The target is a RAP domain-containing protein from Emiliania huxleyi.

Target sequence: MIAECVRVVSDSLAQDPSGWSIGDRSQLHQWQLWLSLEHGADAQQYLLSASQRQLCCAALREEPTTTSKLHLSVWAAILGVRSGSTMEYVEPLTGYSLDLALPSSRIAIEVDGPSHFLLPDNRKPNGPTLLKRRLLTAAGWRVINVPFYEWEGQKTDGERHAYLEKALAWAEAQEATAKPDSPLPSAVAPHPPASKAASSSSFRGDGPESCRLREDAGPRAALTRGSVLGELRRERREAAQLST

Starting minibinder sequence: MSVAKVIRGFAEFFVQVIYEGDDLEPDDEFTRELLRAFKRLIRRGGSEEELYEEYYRIFMEKFGDELDDEEREELREMLRDLVRFLFILARRR

A model of the two together, with the target as the first chain:
């Protein structure tokens, strides 16, 4: 299954690279990251070529970034809490853009607006949010997620300072328990306040039939590639759901 | 007054300027001085390094007697972060 999917994708990329949208290449990139970061040497036979992986990684940089007033508020609040913060840091291993990074400490701060959560509650992280957190953690980052509803509850500079200080102190304390070069599963919680709230459907979701409803994405060669791309999207969703 | 709190307060005010307009007047004279220094420097095409040096002089004039050597080095790092933040916001406007 996986080996056949890789061969079909690789042949298609070689024959018609312009037939793969920015979104499709971004999804392929995240799938390739998942294989390489979580499966190590066992994944080597399922990796696209280095040049094809670079083509897919570049799609992350081509996706538009939006910076909301929420993001700017968190960015302003970190000033003077910790030095060396970098906004919109492009992480070199994964290609992800981090909302805010402390690279010397390998701490990522992701500001999660309402679009990062499942309806109707807007309190359970969606699959893409969980996948990003999982892959950054596998790449050796300690990830702090700042949900919009927690941040909006902090009304003063003092409250915002205390919120960030607590989250950063917790993340810094976790350094001794996380080893990014270990093949062992990461048992370390990415952020303490959200680990319980991040519980959702398991990694073992198995709904390929639902992929057909989502495959209506436009004029790409999706009909012949539809089942392959649908399976890759499902596997990526299952990986994201497991990290809840 | 903590230097870090002053820096965060100015940064939050600058976010307001970006979203609500250039004609906002800060109540605090120190914040007004920082904003005027930024506007003068941008008008003449100044660099991040030039703004950092100007802000360091302004902060040292107001707070320098209260800071030891370690706190002065922290101030330098915080001001570098602040100036980078301001230029990112100014480009997005």
């Amino acid at each position: 299954m996986i080996a056949e999917c890789v061969r079909v994708v690789s042949d298609s990329l070689a024959q018609d690279p312009s037939g793969w949208s920015i979104g499709d290449r971004s999804q392929l990139h995240q799938w390739q990251l998942w294989l390489s970061l979580e499966h190590g040497a066992d994944a080597q036979q399922y990796l696209l070529s280095a040049s094809q992986r670079q083509l897919c990684c570049a799609a992350l940089r081509e996706e538009p970034t939006t910076t909301s007033k929420l993001h700017l508020s968190v960015w302003a609040a970190i000033l003077g809490v910790r030095s060396g913060s970098t906004m919109e840091y492009v992480e070199p291993l994964t290609g992800y853009s981090l909302d805010l990074a402390l690279p010397s400490s390998r701490i990522a701060i992701e500001v999660d607006g309402p679009s990062h959560f499942l309806l109707p509650d807007n309190r359970k992280p969606n699959g893409p949010t969980l996948l990003k957190r999982r892959l950054l953690t596998a790449a050796g980052w300690r990830v702090i997620n700042v949900p919009f509803y927690e941040w909006e509850g902090q009304k003063t500079d003092g409250e915002r300072h205390a919120y960030l200080e607590k989250a950063l102190a917790w993340a810094e304390a976790q350094e001794a328990t996380a080893k990014p070069d270990s093949p062992l599963p990461s048992a370390v919680a990415p952020h303490p306040p959200a680990s319980k709230a991040a519980s959702s459907s398991s990694f073992r979701g198995d709904g390929p039939e639902s992929c057909r409803l989502r495959e209506d994405a436009g004029p790409r060669a999706a009909l012949t590639r539809g089942s392959v791309l649908g399976e890759l999207r499902r596997e990526r969703r299952e990986a994201a759901q497991l990290s809840t | 007054m903590s230097v870090a709190k002053v820096i965060r307060g100015f940064a939050e005010f600058f976010v307001q300027v970006i979203y609500e307009g250039d004609d906002l007047e800060p109540d605090d004279e120190f914040t007004r001085e920082l904003l005027r220094a930024f506007k003068r420097l941008i008008r003449r095409g100044g660099s991040e390094e030039e703004l950092y040096e100007e802000y360091y002089r302004i902060f040292m004039e107001k707070f320098g007697d209260e800071l030891d050597d370690e706190e002065r080095e922290e101030l330098r790092e915080m001001l570098r972060d602040l100036v980078r933040f301001l230029f990112i916001l100014a480009r997005r406007r």

All structures and changes in binding described here are computed predictions, not laboratory measurements.

## Step 1: E12M

E12M weakens predicted binding relative to the starting design, which remains the parent. Glu12, on binder helix 1, forms a salt bridge with target Arg160, whereas methionine rests against target Ser73 and Ala76. The new packing apparently does not repay the lost charge pair.

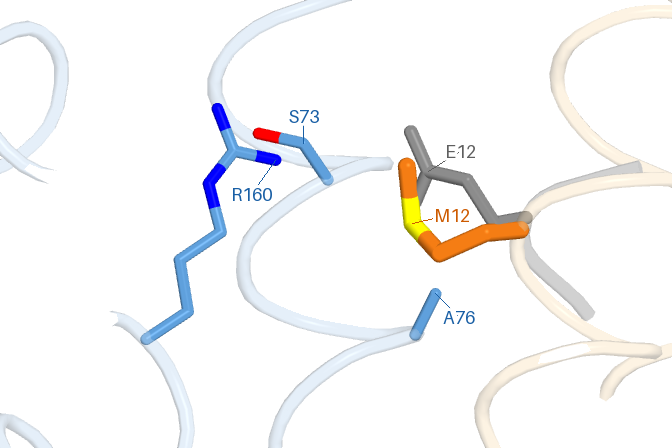
E12M beside target Ser73, Ala76 and Arg160, with the old side chain in gray, the new one in orange and target residues in blue. In every panel, a dashed line is a polar contact in that particular model; only those that persist from model to model count as bonds in the text.

## Step 2: F85L

With F85L, predicted binding is much weaker. Phe85, on binder helix 4, lies against target Trp75, Ala76, Leu79 and Met87. The smaller leucine may leave this hydrophobic patch poorly covered in this parent, although the variant cannot be placed reliably enough to tell.

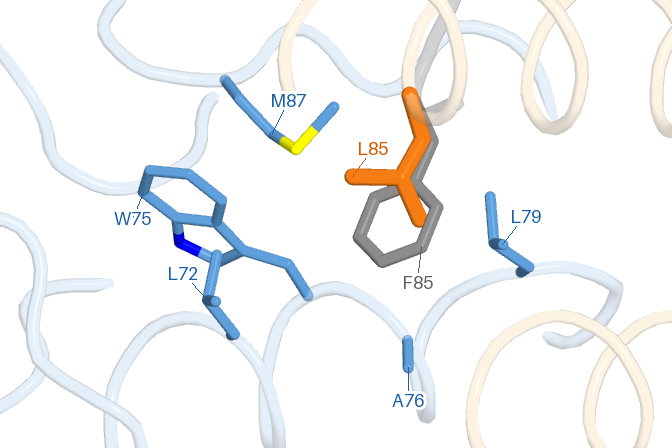
F85L, overlaid on the parent's pose, with target Leu72, Trp75, Ala76, Leu79 and Met87.

## Step 3: R84S

R84S gives weaker predicted binding. In the parent, Arg84 reaches from helix 4 to hydrogen-bond with the backbone of target Ser85. Serine is probably too short to do the same, but the variant's position on the target is uncertain.

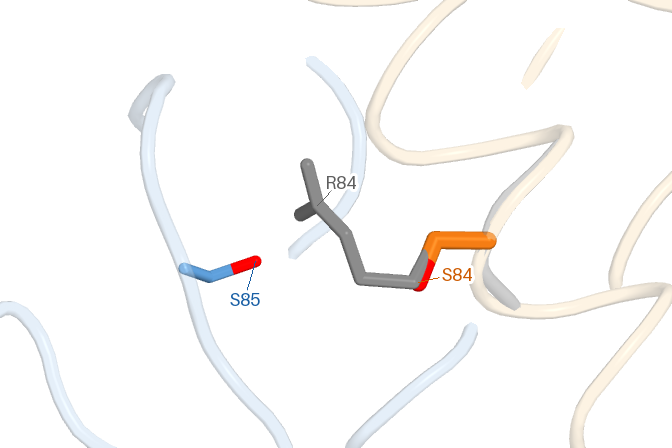
R84S, overlaid on the parent's pose, with target Ser85.

## Step 4: R84E

Predicted binding weakens sharply with R84E, and no dependable complex emerges. The glutamate side chain reverses the charge and cannot donate a hydrogen bond, so it is likely a poor replacement for arginine beside the backbone of target Ser85.

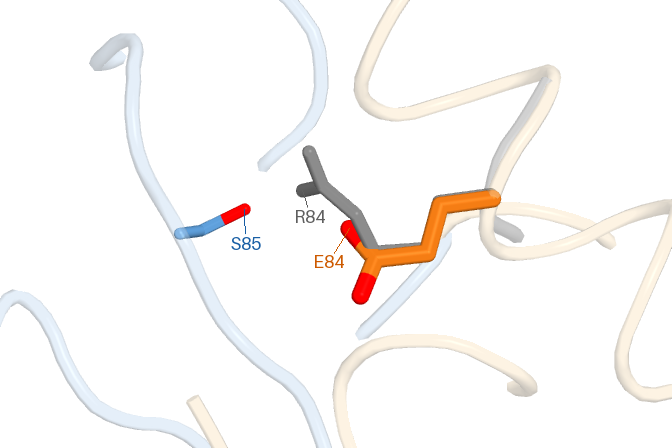
R84E, superimposed on the parent's pose, near target Ser85.

## Step 5: Y19F + F85L

Together, Y19F + F85L make predicted binding much weaker, and the starting design is still the parent. The pair removes the hydroxyl through which binder Tyr19 bonds to the backbone of target Lys69, along with the binder's Phe85 ring. The new contacts are unresolved, but F85L alone causes a large loss and could account for this one.

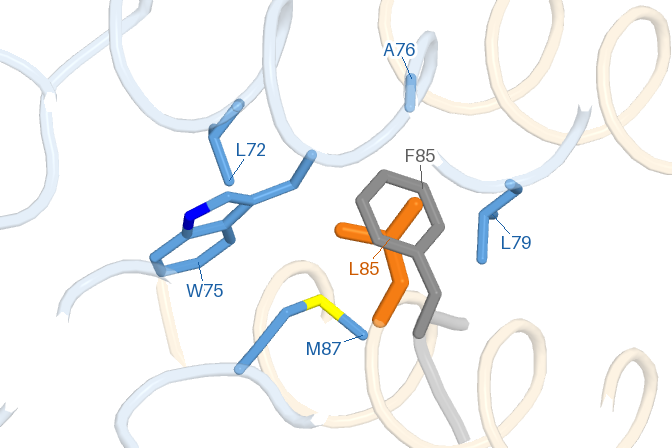
F85L with target Leu72, Trp75, Ala76, Leu79 and Met87.

## Step 6: Y19F + I88F

Y19F + I88F strengthens predicted binding, and this variant becomes the parent. Binder Phe19 gives up the hydrogen bond but stays against target Lys69 and Leu72 and adds Ser68. Where binder Ile88 meets only target Met87, phenylalanine also reaches Trp75 and Glu88. Elsewhere, binder Arg84 gains contact with target Thr86, and binder Arg92 loses its hydrogen bond to target Thr67. Broader packing by the new ring plausibly outweighs the lost bonds, though neither mutation is tested alone.

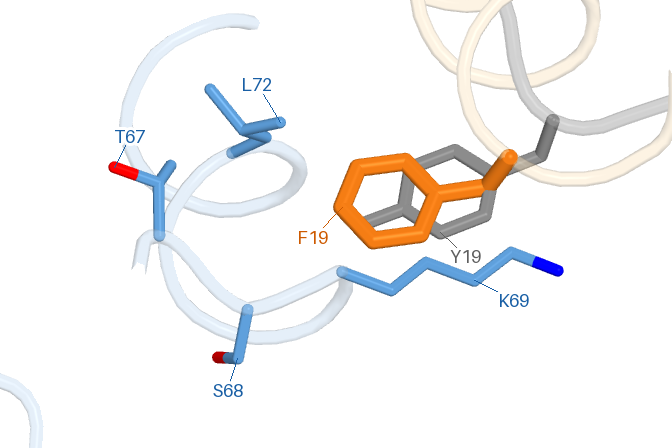
Y19F with target Thr67, Ser68, Lys69 and Leu72.

## Step 7: E20K + L82I

Predicted binding is far weaker after E20K + L82I, and both are discarded. Binder Glu20 forms a salt bridge with target Lys69, while lysine in its place finds no stable partner. Binder Ile82 sits more closely against target Leu79 than leucine does, and binder Arg84 leaves target Thr86. Replacing an attractive charge with a repulsive one is a likely cause, but the two mutations cannot be separated.

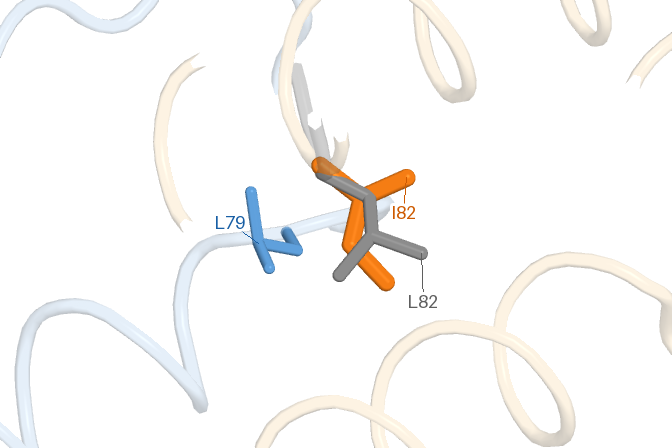
L82I beside target Leu79.

## Step 8: A11Y

A11Y greatly weakens predicted binding. Ala11 of binder helix 1 sits directly against target Ala76. The variant has no trustworthy placement, but such a close approach of two alanines suggests there is no room for tyrosine.

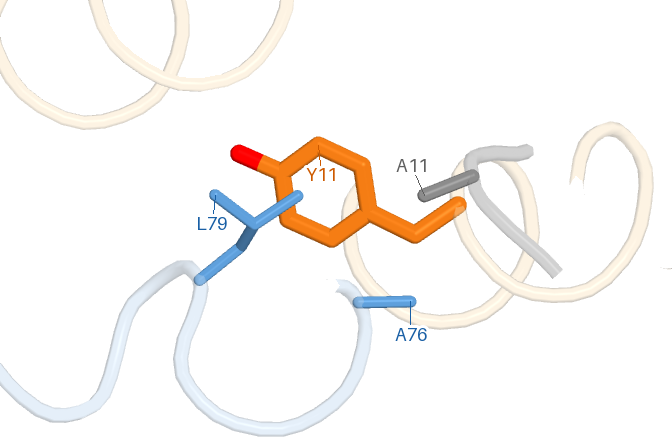
A11Y, overlaid on the parent's pose, with target Ala76 and Leu79.

## Step 9: F85L

On the current parent, F85L yields weaker predicted binding and is not kept. Leucine retains target Trp75 and Ala76 but loses Met87, while binder Leu82 settles against target Leu79. The penalty is smaller than in step 2, perhaps because binder Phe88 now covers part of the same patch.

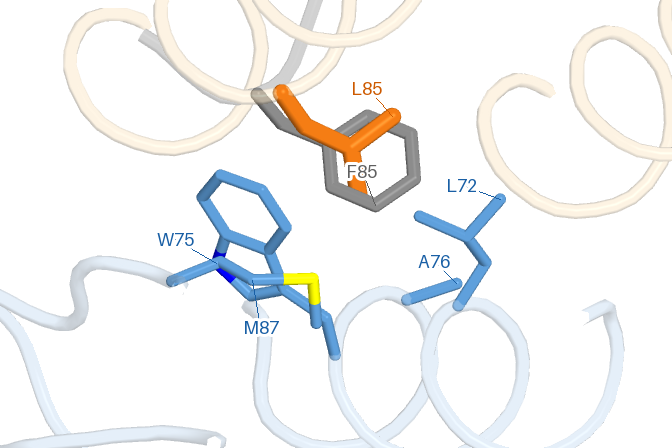
F85L with target Leu72, Trp75, Ala76 and Met87.

## Step 10: E77P

Predicted binding is stronger with E77P, which is carried forward. Glu77 of binder helix 4 rests against target Ser83, which proline only grazes, so the contacts do not explain the gain. Proline restricts the backbone and might steady the local conformation.

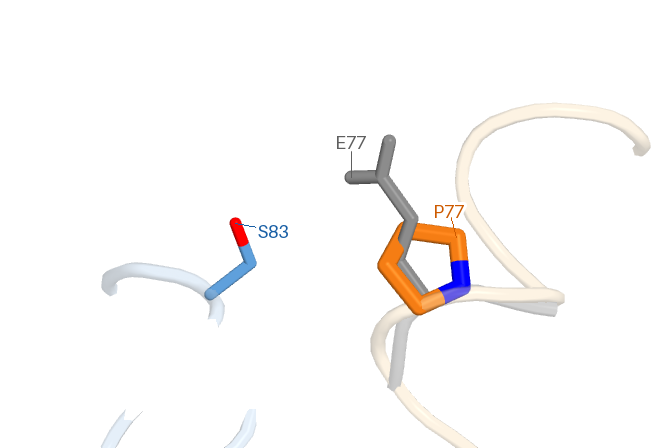
E77P beside target Ser83.

## Step 11: K5R

K5R leaves predicted binding essentially unchanged, and the parent stands. Lys5 of binder helix 1 lies against target Asp157, whereas arginine makes only marginal contact. Both keep a positive charge near the aspartate, which may make them interchangeable.

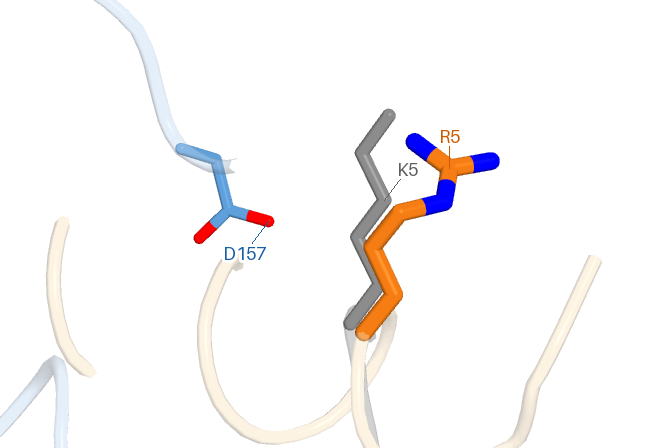
K5R beside target Asp157.

## Step 12: L89I

L89I produces stronger predicted binding and joins the parent. At this helix 4 position, both leucine and isoleucine meet target Leu72. The different branching may fit better, but the unchanged contact offers no explanation.

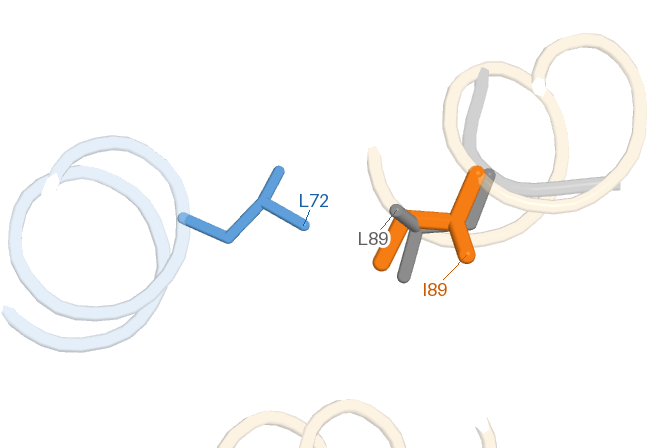
L89I beside target Leu72.

## Step 13: R8Y

With R8Y, predicted binding becomes far weaker. Arg8 of binder helix 1 lies along target Ala77 and Leu79, hydrogen-bonds to the Leu79 backbone and forms a salt bridge with Asp157. Tyrosine contacts target Ala76, Ala77, Asp157 and His161, but trades the salt bridge for a hydrogen bond and loses Leu79. The binder also shifts, separating its Ile7 from target Leu79 and its Met78 from target Gly80. Arginine therefore appears to hold the binder in register.

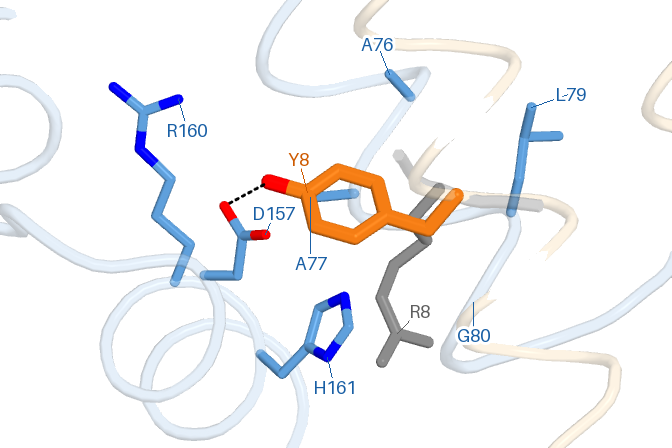
R8Y with target Ala76, Ala77, Leu79, Gly80, Asp157, Arg160 and His161.

## Step 14: I18V + F85L

I18V + F85L makes little difference to predicted binding, and neither mutation is adopted. Binder position 18 has no lasting target contact with either side chain. Binder Leu85 keeps target Trp75 and Ala76 but loses Leu79, which binder Leu82 takes up. The ring seems more dispensable here than in earlier steps, whether because of I18V or the parent's accumulated mutations.

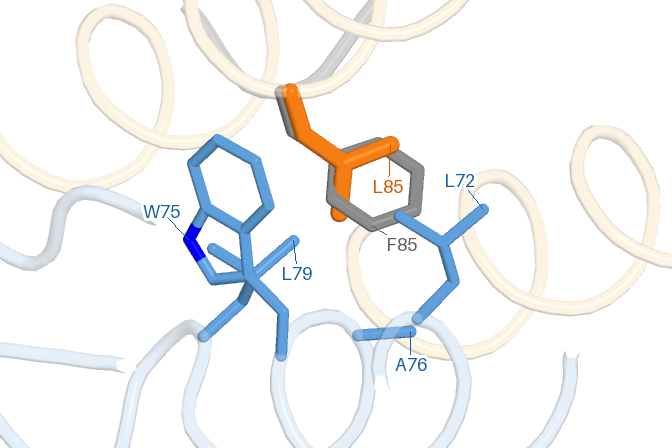
F85L with target Leu72, Trp75, Ala76 and Leu79.

## Step 15: R84A

R84A weakens predicted binding. In this parent, Arg84 leans on target Trp75 as well as bonding to the Ser85 backbone, and alanine does neither. Together with the serine and glutamate results, this suggests that the position benefits from a long hydrogen-bond donor.

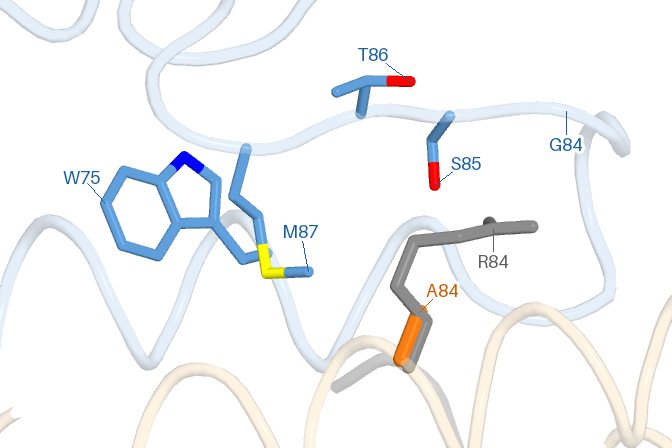
R84A with target Trp75, Gly84, Ser85, Thr86 and Met87.

## Step 16: L82F

Much weaker predicted binding follows L82F. Both side chains at this helix 4 position merely brush target Leu79, and binder Pro77 gains contact with target Ser83. These contacts do not account for the loss, although the larger ring might disturb packing within the binder.

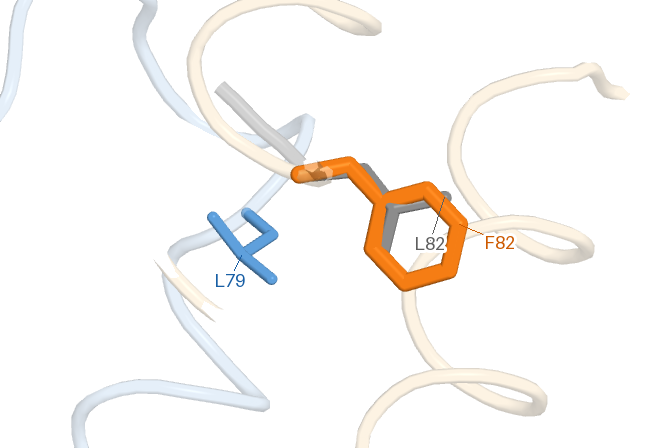
L82F beside target Leu79.

## Step 17: A4W

Predicted binding stays about level with A4W, so the parent is retained. Ala4 of binder helix 1 skims target Leu79 and Gly80, while tryptophan lies against Gly80. Binder Arg8, Pro77 and Met78 gain contacts with target His161, Ser83 and Arg82, respectively, but Arg8 loses its hydrogen bond to target Leu79. The gains and the loss may cancel.

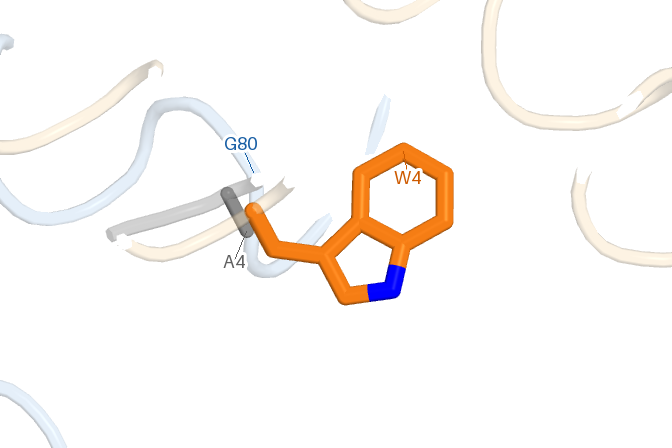
A4W beside target Gly80.

## The resulting design

The best design carries Y19F + E77P + I88F + L89I, from steps 6, 10 and 12. Its predicted binding is much stronger than that of the starting design, and its interface is modelled with confidence.

Final sequence: MSVAKVIRGFAEFFVQVIFEGDDLEPDDEFTRELLRAFKRLIRRGGSEEELYEEYYRIFMEKFGDELDDEEREELRPMLRDLVRFLFFIARRR

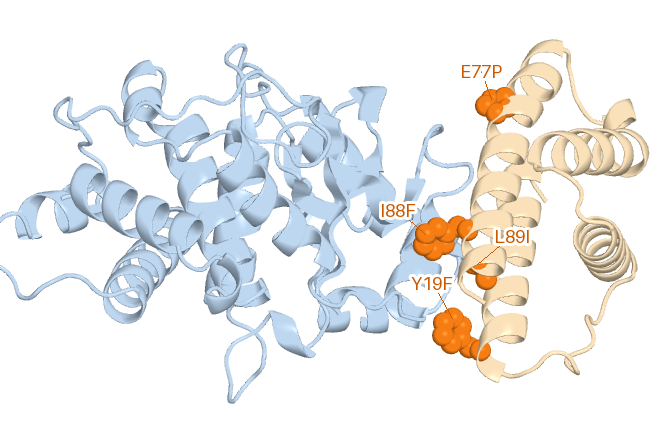
The final complex, with the target in pale blue, the binder in pale orange and side chains that differ from the start as orange spheres.

The predictions favor a binder that covers the target's hydrophobic surface around Leu72, Trp75, Ala76, Leu79 and Met87 with two helices. Helix 1 supplies nonpolar Ile7, Val15 and Phe19 and a small Ala11. Helix 4 supplies aromatic Phe85 and Phe88 and branched Ile89. Binder Phe19 and Phe88 are supported only as a pair, and proline is preferred to glutamate at position 77 despite making little contact.

Around this core, the predictions favor complementary polar residues: binder Arg8 against target Asp157, binder Glu12 against target Arg160, probably binder Glu20 against target Lys69, and binder Asp81 and Arg84 along the target backbone at Gly84 and Ser85. Binder positions 4 and 5 tolerate the substitutions tried. The predictions disfavor bulky rings at binder positions 8, 11 and 82, loss of the charge pairs, and short or acidic residues at 84. Leucine at 85 is at best neutral, with a cost that depends on the rest of the binder.